# Shaping a minibinder against cytidine deaminase

Our target is cytidine deaminase from Actinomycetes, with this sequence: MPDVDWNMLRGNATQAAAGAYVPYSRFAVGAAALVDDGRVVTGCNVENVSYGLTLCAECAVVCALHSTGGGRLLALACVDGHGSVLMPCGRCRQVLLEHGGSELLIDHPVRPRRLGDLLPDAFGLDDLPRERR

We begin with this minibinder of 86 residues: SLEDEIEDLIRRFVDKLKEKDPDINVYQLAMYLLYSFADLAYEEFGVPLEIEFFNFKAEDGLRIGVFIIDKNGEIVGVFDLNDFLN

Structure prediction before any mutation:
Amino acid sequence: MPDVDWNMLRGNATQAAAGAYVPYSRFAVGAAALVDDGRVVTGCNVENVSYGLTLCAECAVVCALHSTGGGRLLALACVDGHGSVLMPCGRCRQVLLEHGGSELLIDHPVRPRRLGDLLPDAFGLDDLPRERR
Amino acid sequence: SLEDEIEDLIRRFVDKLKEKDPDINVYQLAMYLLYSFADLAYEEFGVPLEIEFFNFKAEDGLRIGVFIIDKNGEIVGVFDLNDFLN
């Protein structure tokens, strides 16, 4: 089990939240993740007036993961604009599953959680039709 | 119906939000649901439900709608988020 420096991740996420583009909700979110090669990648949310096109901070982290060399996410922290820990948004949990797996550690106010525990009955690659029927 | 139960869940959530901020706008509601709905639905119904947002143009301006989708990919609810704020 990696010994994650959650205070460092929260600090990076808080700094990232300062860059959020949230003119509609004014609800800033920042995220920071530890990569399997030791990188820390960050992102913030970017709202769109057509709300379905809004980009979550967690998605920006996945974009940063790949634009800076790829790999897998080991741990992720999300915070609001005041630095308080947030759970990742529902749809981003599915995005994160593909890039960190069910064992990806997610920051939580009480204790870290496995991403797999936040995605009961999640759709994954094993759910694609490979059925023998 | 499950759609009626989902509507009630969202309405109760909106009532709680208004206790803290009576003037929330539809974008704030959408943001709170984006982050909270999956957990709210799982707590209430014991099943994973997804929420997807779309915009449509009405006479009074741009509106935000939602589709609620179950684990089988079936749409189990469709709502205009603006209606919860009226």

The site is built mostly from target loops. Y24, S25, F27 and V29 form one patch, beside V49, S50 and Y51. Then come the acidic E58 and the stretch from L86 to R93, and finally L119 and P120. The binder lays its second helix across this surface, while its first strand meets the target around S50 and Y51.

We take the variants in turn, comparing each with the best design so far. Every structure and outcome here is computed, so treat them as plausible predictions that no experiment has checked.

## The helix over target Y51 and C89

We start in the binder's second helix with A30F. Basically, this mutation pushes predicted binding downward. The original alanine rests against target Y51, and with phenylalanine the binder has no reliably predicted placement. We have no new contacts to inspect, but a reasonable inference is that the ring needs more room than Y51 leaves. We keep alanine.

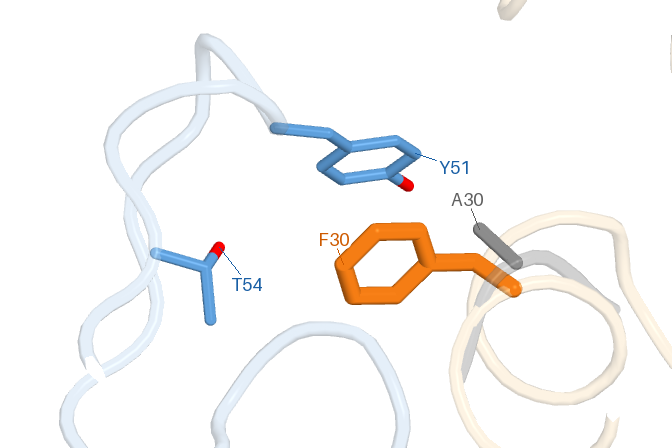
A30F beside target Y51 and T54, with the old side chain in gray, the new one in orange and target residues in blue. In every panel, a dashed line is a polar contact in that particular model; some don't hold up in repeat predictions, and the text doesn't count them.

If the binder is edited by Y35F in the helix and N55M in the first strand, it is expected to bind less strongly. Binder Y35 hydrogen-bonds to target E58, and binder N55 to target S50 and the backbone of Y51. Both mutations remove polar groups, and again the binder's placement becomes uncertain. Lost hydrogen bonds could explain this, though we cannot divide the blame. Neither mutation stays.

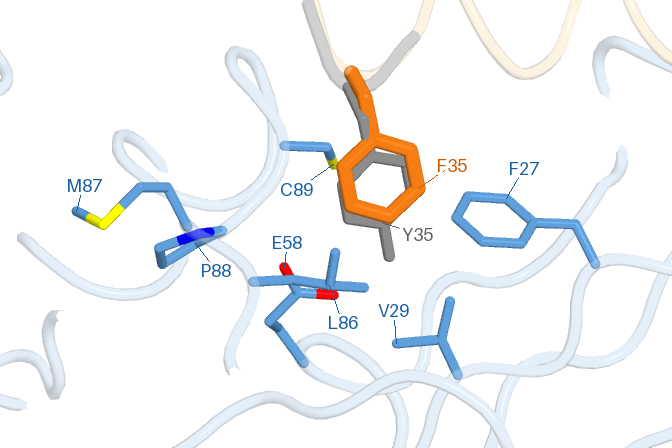
Y35F, with target residues including V29, E58, P88 and C89.

The predicted effect of L34N on binding is about neutral. Leucine, midway along the binder helix, lies against target C56, C89 and R91, with a backbone hydrogen bond to G90. Asparagine retains only the C89 contact, while binder Y27 picks up target S25. Perhaps being close to leucine in size lets asparagine pass, but with no clear gain we keep leucine.

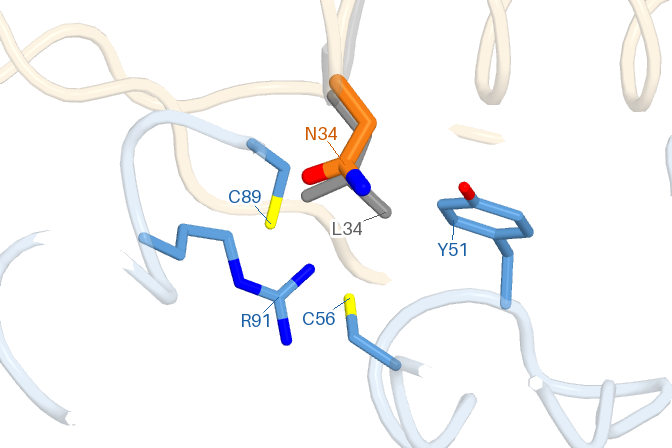
L34N among target Y51, C56, C89 and R91.

Back at binder position 30, A30G basically pushes predicted binding nowhere. Without the methyl group, the residue only grazes target Y51. Binder M31 gains a backbone hydrogen bond to that tyrosine, and binder Y27 loses its packing against target V49. Set beside the phenylalanine result, this suggests that being small matters more here than the methyl contact does. Alanine stays.

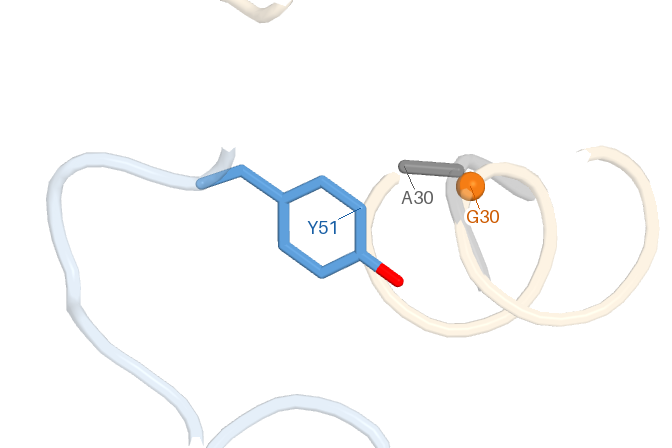
A30G next to target Y51.

## The start of the helix

If we make Q28N, early in the helix, the binder is expected to hold the target about as strongly. Glutamine leans on target S25, whereas the shorter asparagine hydrogen-bonds to its backbone. Binder Y27 also trades packing against target V49 for S25. These exchanges appear to balance, and we continue with glutamine.

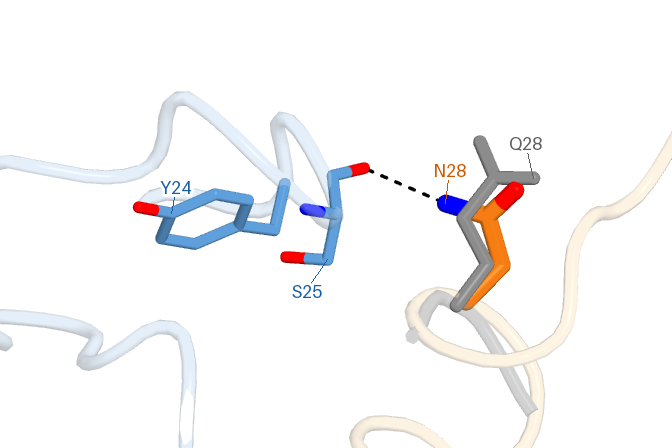
Q28N alongside target Y24 and S25.

In the binder loop just before the helix, the computed effect of I24L is essentially neutral. Neither isoleucine nor leucine makes lasting contact with the target, so this swap of similar hydrophobic side chains has little to act on. We leave it behind.

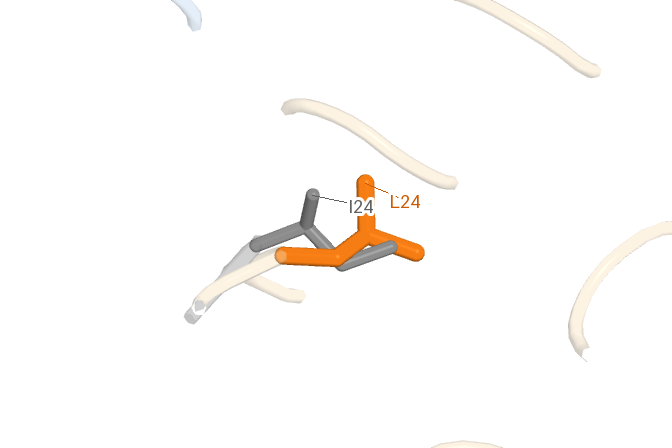
I24L, with no target residue near enough to be drawn.

## Along the helix, from target Y24 to P120

Now take two helix mutations together, Y32F and A38F. Basically, the pair pushes predicted binding upward. Binder Y32 hardly reaches target F27, but phenylalanine settles against it. Binder A38 only brushes target G90, whereas F38 covers G90, L119 and P120. The backbone hydrogen bond between binder L34 and target G90 is lost.

The added nonpolar contact plausibly outweighs that loss, although we cannot say how much each ring contributes. This becomes the best design so far, and both mutations go forward.

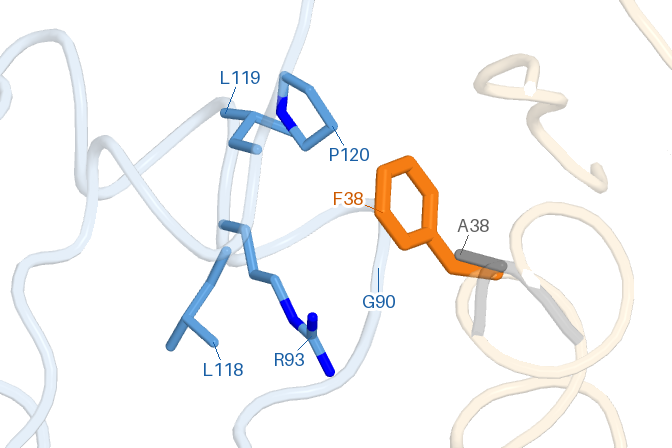
A38F with target G90, R93, L118, L119 and P120.

If this binder is edited by Y27I, it is predicted to bind less strongly. Near the start of the helix, tyrosine lies against target Y24, V49 and Y51 and hydrogen-bonds to the V49 backbone. Isoleucine touches Y24, S25 and Y51 but loses V49 altogether. The likely cost is its shorter reach and its lack of a hydroxyl, so tyrosine stays.

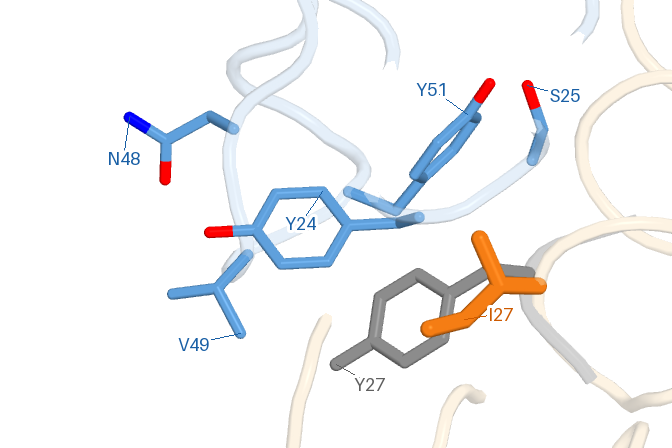
Y27I amid target Y24, S25, N48, V49 and Y51.

The modelled effect of Y35F, this time alone, is negative. Tyrosine contacts target V29, P88 and C89 and offers its hydroxyl to E58. Phenylalanine cannot make that hydrogen bond, and sits against target F27, V29 and L86 instead, while binder F32 loses its contact with F27. We can infer that the target's carboxylate favors a polar partner here, and we drop the mutation.

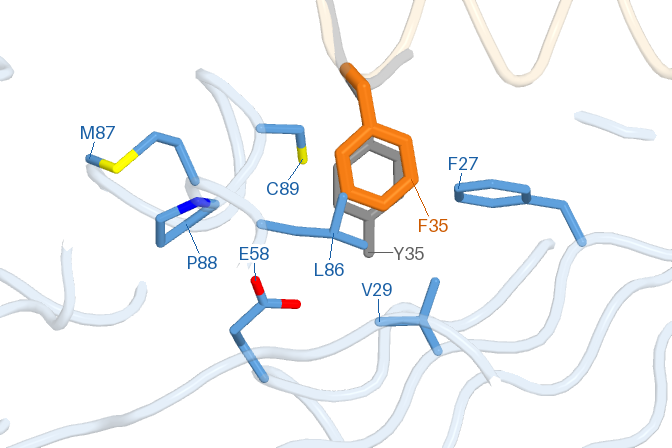
Y35F, with target residues including F27, V29, E58 and L86.

## The binder's loops and first strand

In a later binder loop, N72I basically leaves predicted binding where it is. Neither side chain engages the target steadily. Binder Y27 does lose its packing against target V49, a change that local contacts do not explain. Asparagine remains.

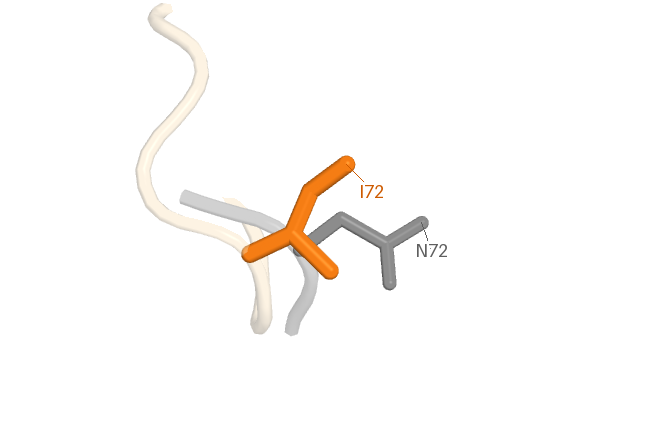
N72I, with no target residue within drawing distance.

If we put E50G into the first strand, the binder should, by prediction, bind about as strongly. The glutamate has no stable partner on the target, and neither does glycine. Its charge seems to matter little to the interface, and the best design so far is unchanged.

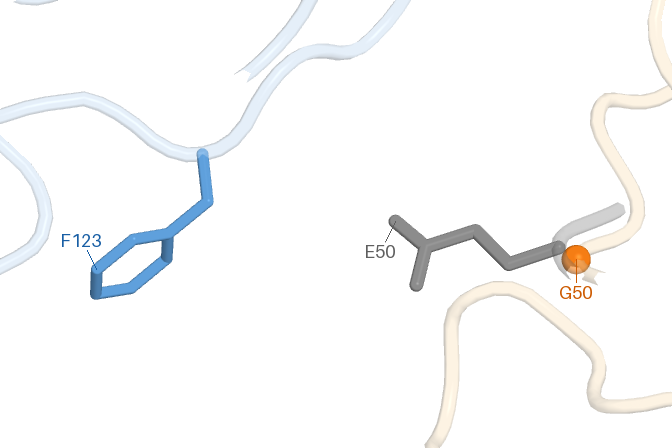
E50G and target F123.

## The middle of the helix, between target F27 and C89

The predicted effect of M31W on binding is positive. Methionine touches target S25, F27, E47 and Y51. Tryptophan keeps S25 and F27, exchanges the others for V29, and hydrogen-bonds to the F27 backbone. Its indole offers both a broad face and an NH donor, which probably suits a loop presenting nonpolar side chains beside accessible backbone.

The neighbors respond too. Binder Q28 gains a hydrogen bond to the target S25 backbone and contact with F27, and binder Y35 reaches target L86. We carry W31 forward.

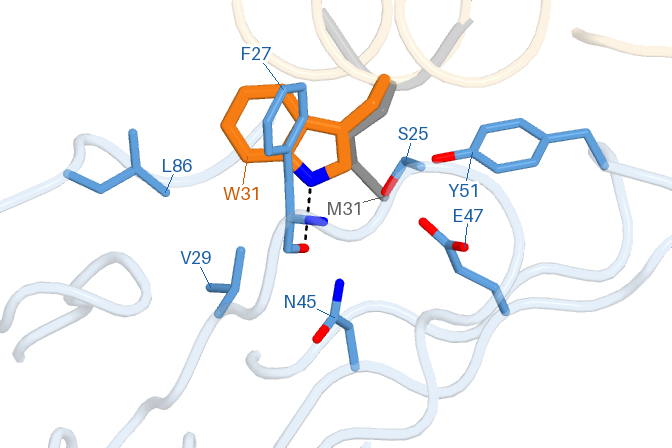
M31W, with target residues including S25, F27, V29, E47 and Y51.

The next variant combines N25L, in the loop before the helix, with W31Q. Together they push computed binding downward. Binder residue 25 only skims target Y24, before and after. Glutamine at 31 still touches target S25 and F27 and hydrogen-bonds to Y51, but gives up V29 and the bond to the F27 backbone. Binder Q28 also loses target F27, and binder Y35 loses target L86. The contacts point toward the missing tryptophan, though this pair cannot establish that. We keep neither mutation.

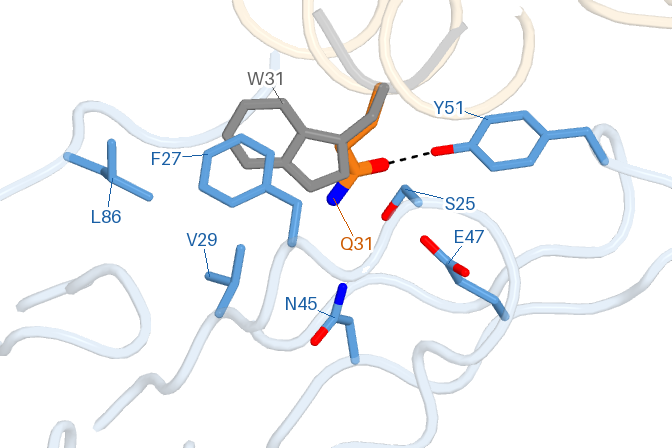
W31Q, with target residues including S25, F27, V29 and Y51.

If the binder is edited by L34F, it is expected to bind far less strongly. Phenylalanine meets the same target residues as leucine, C56, C89 and R91, so its own contacts do not explain the drop. Elsewhere, binder Y27 loses its hydrogen bond to the target V49 backbone, and binder Q28 loses target F27. Binder W31 swaps packing against target S25 for a hydrogen bond and picks up N45. One reading is that the rigid, bulkier ring disturbs how the whole helix sits. Leucine stays.

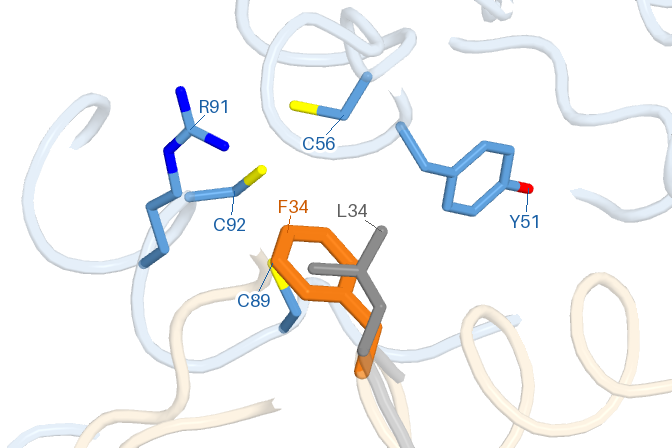
L34F among target Y51, C56, C89, R91 and C92.

One residue along, the computed effect of Y35R is positive. Tyrosine lies against target V29, L86, P88 and C89 and hydrogen-bonds to E58. Of that packing, arginine keeps only C89, but it forms a salt bridge with E58 and a hydrogen bond to the M87 backbone.

So we have a consistent interpretation of this position: phenylalanine offers the carboxylate no donor, tyrosine offers a neutral one, and arginine offers a positively charged one. R35 joins the best design so far.

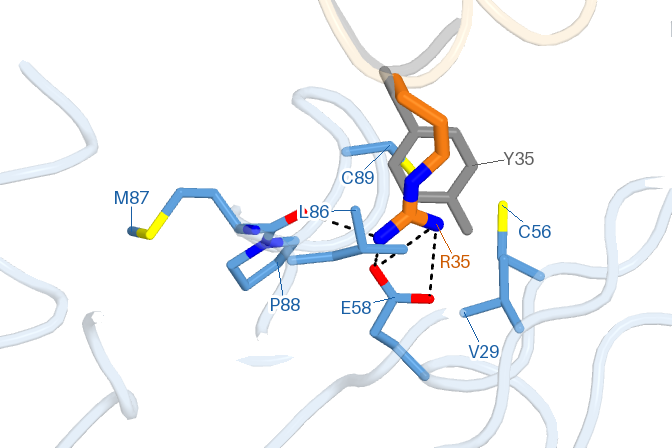
Y35R, with target residues including E58, L86, M87, P88 and C89.

## The flanks, at target P120 and V49

Basically, F38Q in the helix together with N55S in the strand pushes predicted binding downward. Glutamine at 38 keeps target G90 but lets go of L119 and P120. Serine at 55 preserves the contact with target S50 and the hydrogen bond to the Y51 backbone, but loses the bond that asparagine now makes to the V49 backbone. Binder L62 and I64 gain contact with target V49 and Y51, respectively, apparently without making up the difference. Either mutation could be responsible, and both are set aside.

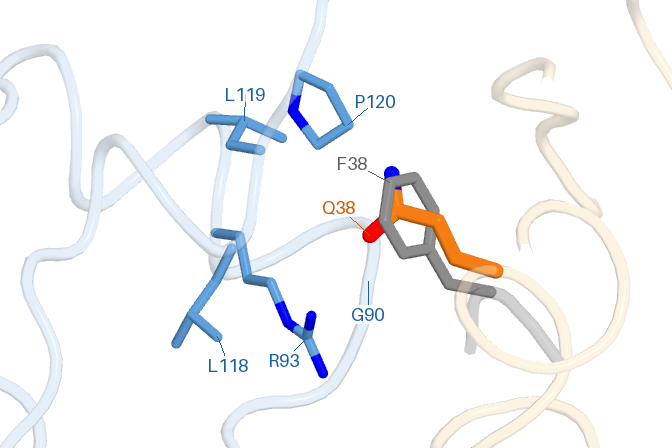
F38Q with target G90, R93, L118, L119 and P120.

If we make Y27A in the helix, the binder is predicted to hold on less strongly. Alanine reaches only target Y24, losing tyrosine's contacts with V49 and Y51 and its hydrogen bond to the V49 backbone. Binder I64 comes into contact with target Y51. As with isoleucine, the result suggests that this position benefits from a long ring with a polar tip, and we retain tyrosine.

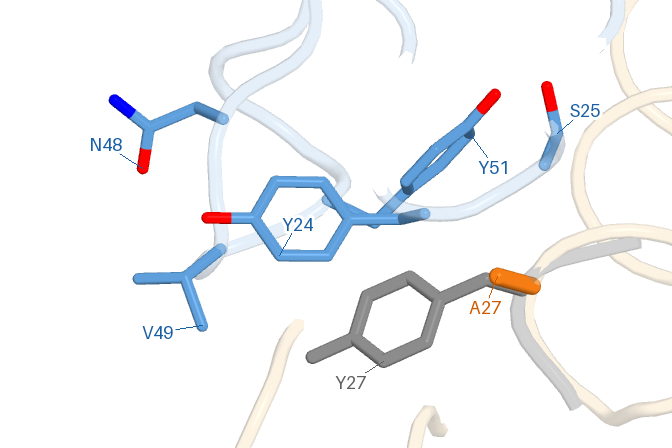
Y27A amid target Y24, S25, N48, V49 and Y51.

## The center at target C89 and the rim at Y24

The modelled effect of L34A is negative. Where leucine fits against target C56, C89 and R91, alanine makes only glancing contact with Y51, C89 and G90. Binder R35 also loses target C89, although binder E50 gains a hydrogen bond to the target R91 backbone. Alanine seems too small and phenylalanine too large, while the mid-sized asparagine is tolerated in the starting design. We stay with leucine.

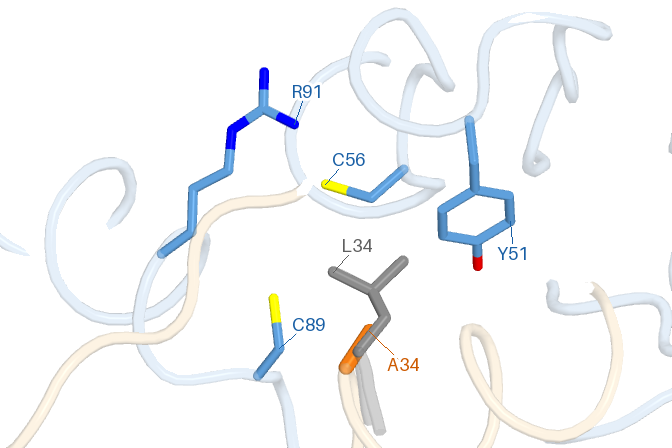
L34A among target Y51, C56, C89 and R91.

In the loop leading into the helix, N25W basically moves predicted binding nowhere. Asparagine scarcely meets target Y24, and tryptophan rests against it. The added contact brings no clear benefit, perhaps because it lies at the edge of the interface, so we do not adopt it.

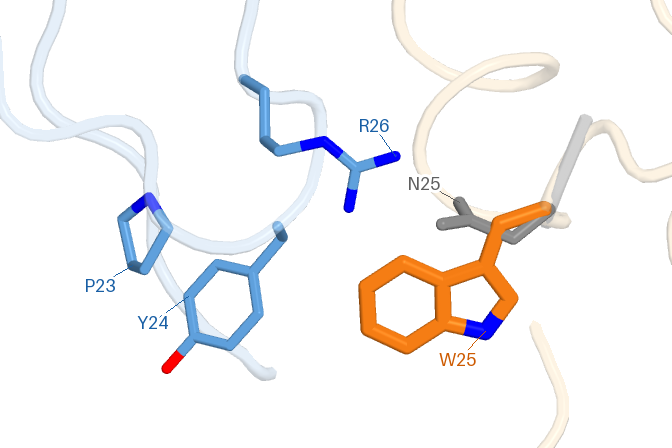
N25W beside target P23, Y24 and R26.

## The interface as a whole

The best design overall carries M31W, Y32F, Y35R and A38F. It is predicted to bind far better than the starting design, and its interface is modelled with confidence.

Here is its sequence: SLEDEIEDLIRRFVDKLKEKDPDINVYQLAWFLLRSFFDLAYEEFGVPLEIEFFNFKAEDGLRIGVFIIDKNGEIVGVFDLNDFLN

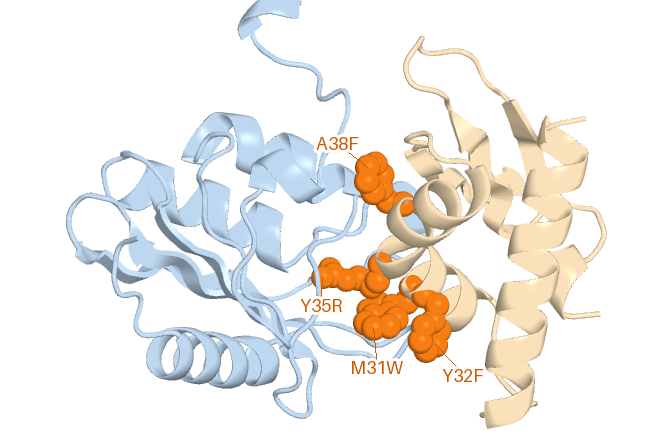
The final complex, with the target in pale blue, the binder in pale orange and the side chains from M31W, Y32F, Y35R and A38F as orange spheres.

So what does this target want from a binder? The predictions favor a helix that combines aromatic packing with well-placed polar groups. Binder Y27 spans target Y24, V49 and Y51, binder W31 lies along target S25, F27, V29 and L86, and each also hydrogen-bonds to the target backbone. Position 35 does best with a positively charged donor facing target E58. Phenylalanines at 32 and 38, favored as a pair, cover target F27 and the patch around L119 and P120.

Around these, the model retains the salt bridge from binder D39 to target R93, the packing of binder Y42 and F53 against target P120 and Y51, and the hydrogen bonds from binder N55 to the target backbone, though no variant tests any of them alone.

The predictions also favor a small residue at binder position 30 and a medium one, such as leucine, at 34. They argue against a bulky ring at either place, against shrinking 27 or 34 to alanine, and against leaving target E58 without a polar partner. Changes in the binder's loops make little predicted difference when tried alone, so the place to concentrate is the helix face that meets the target.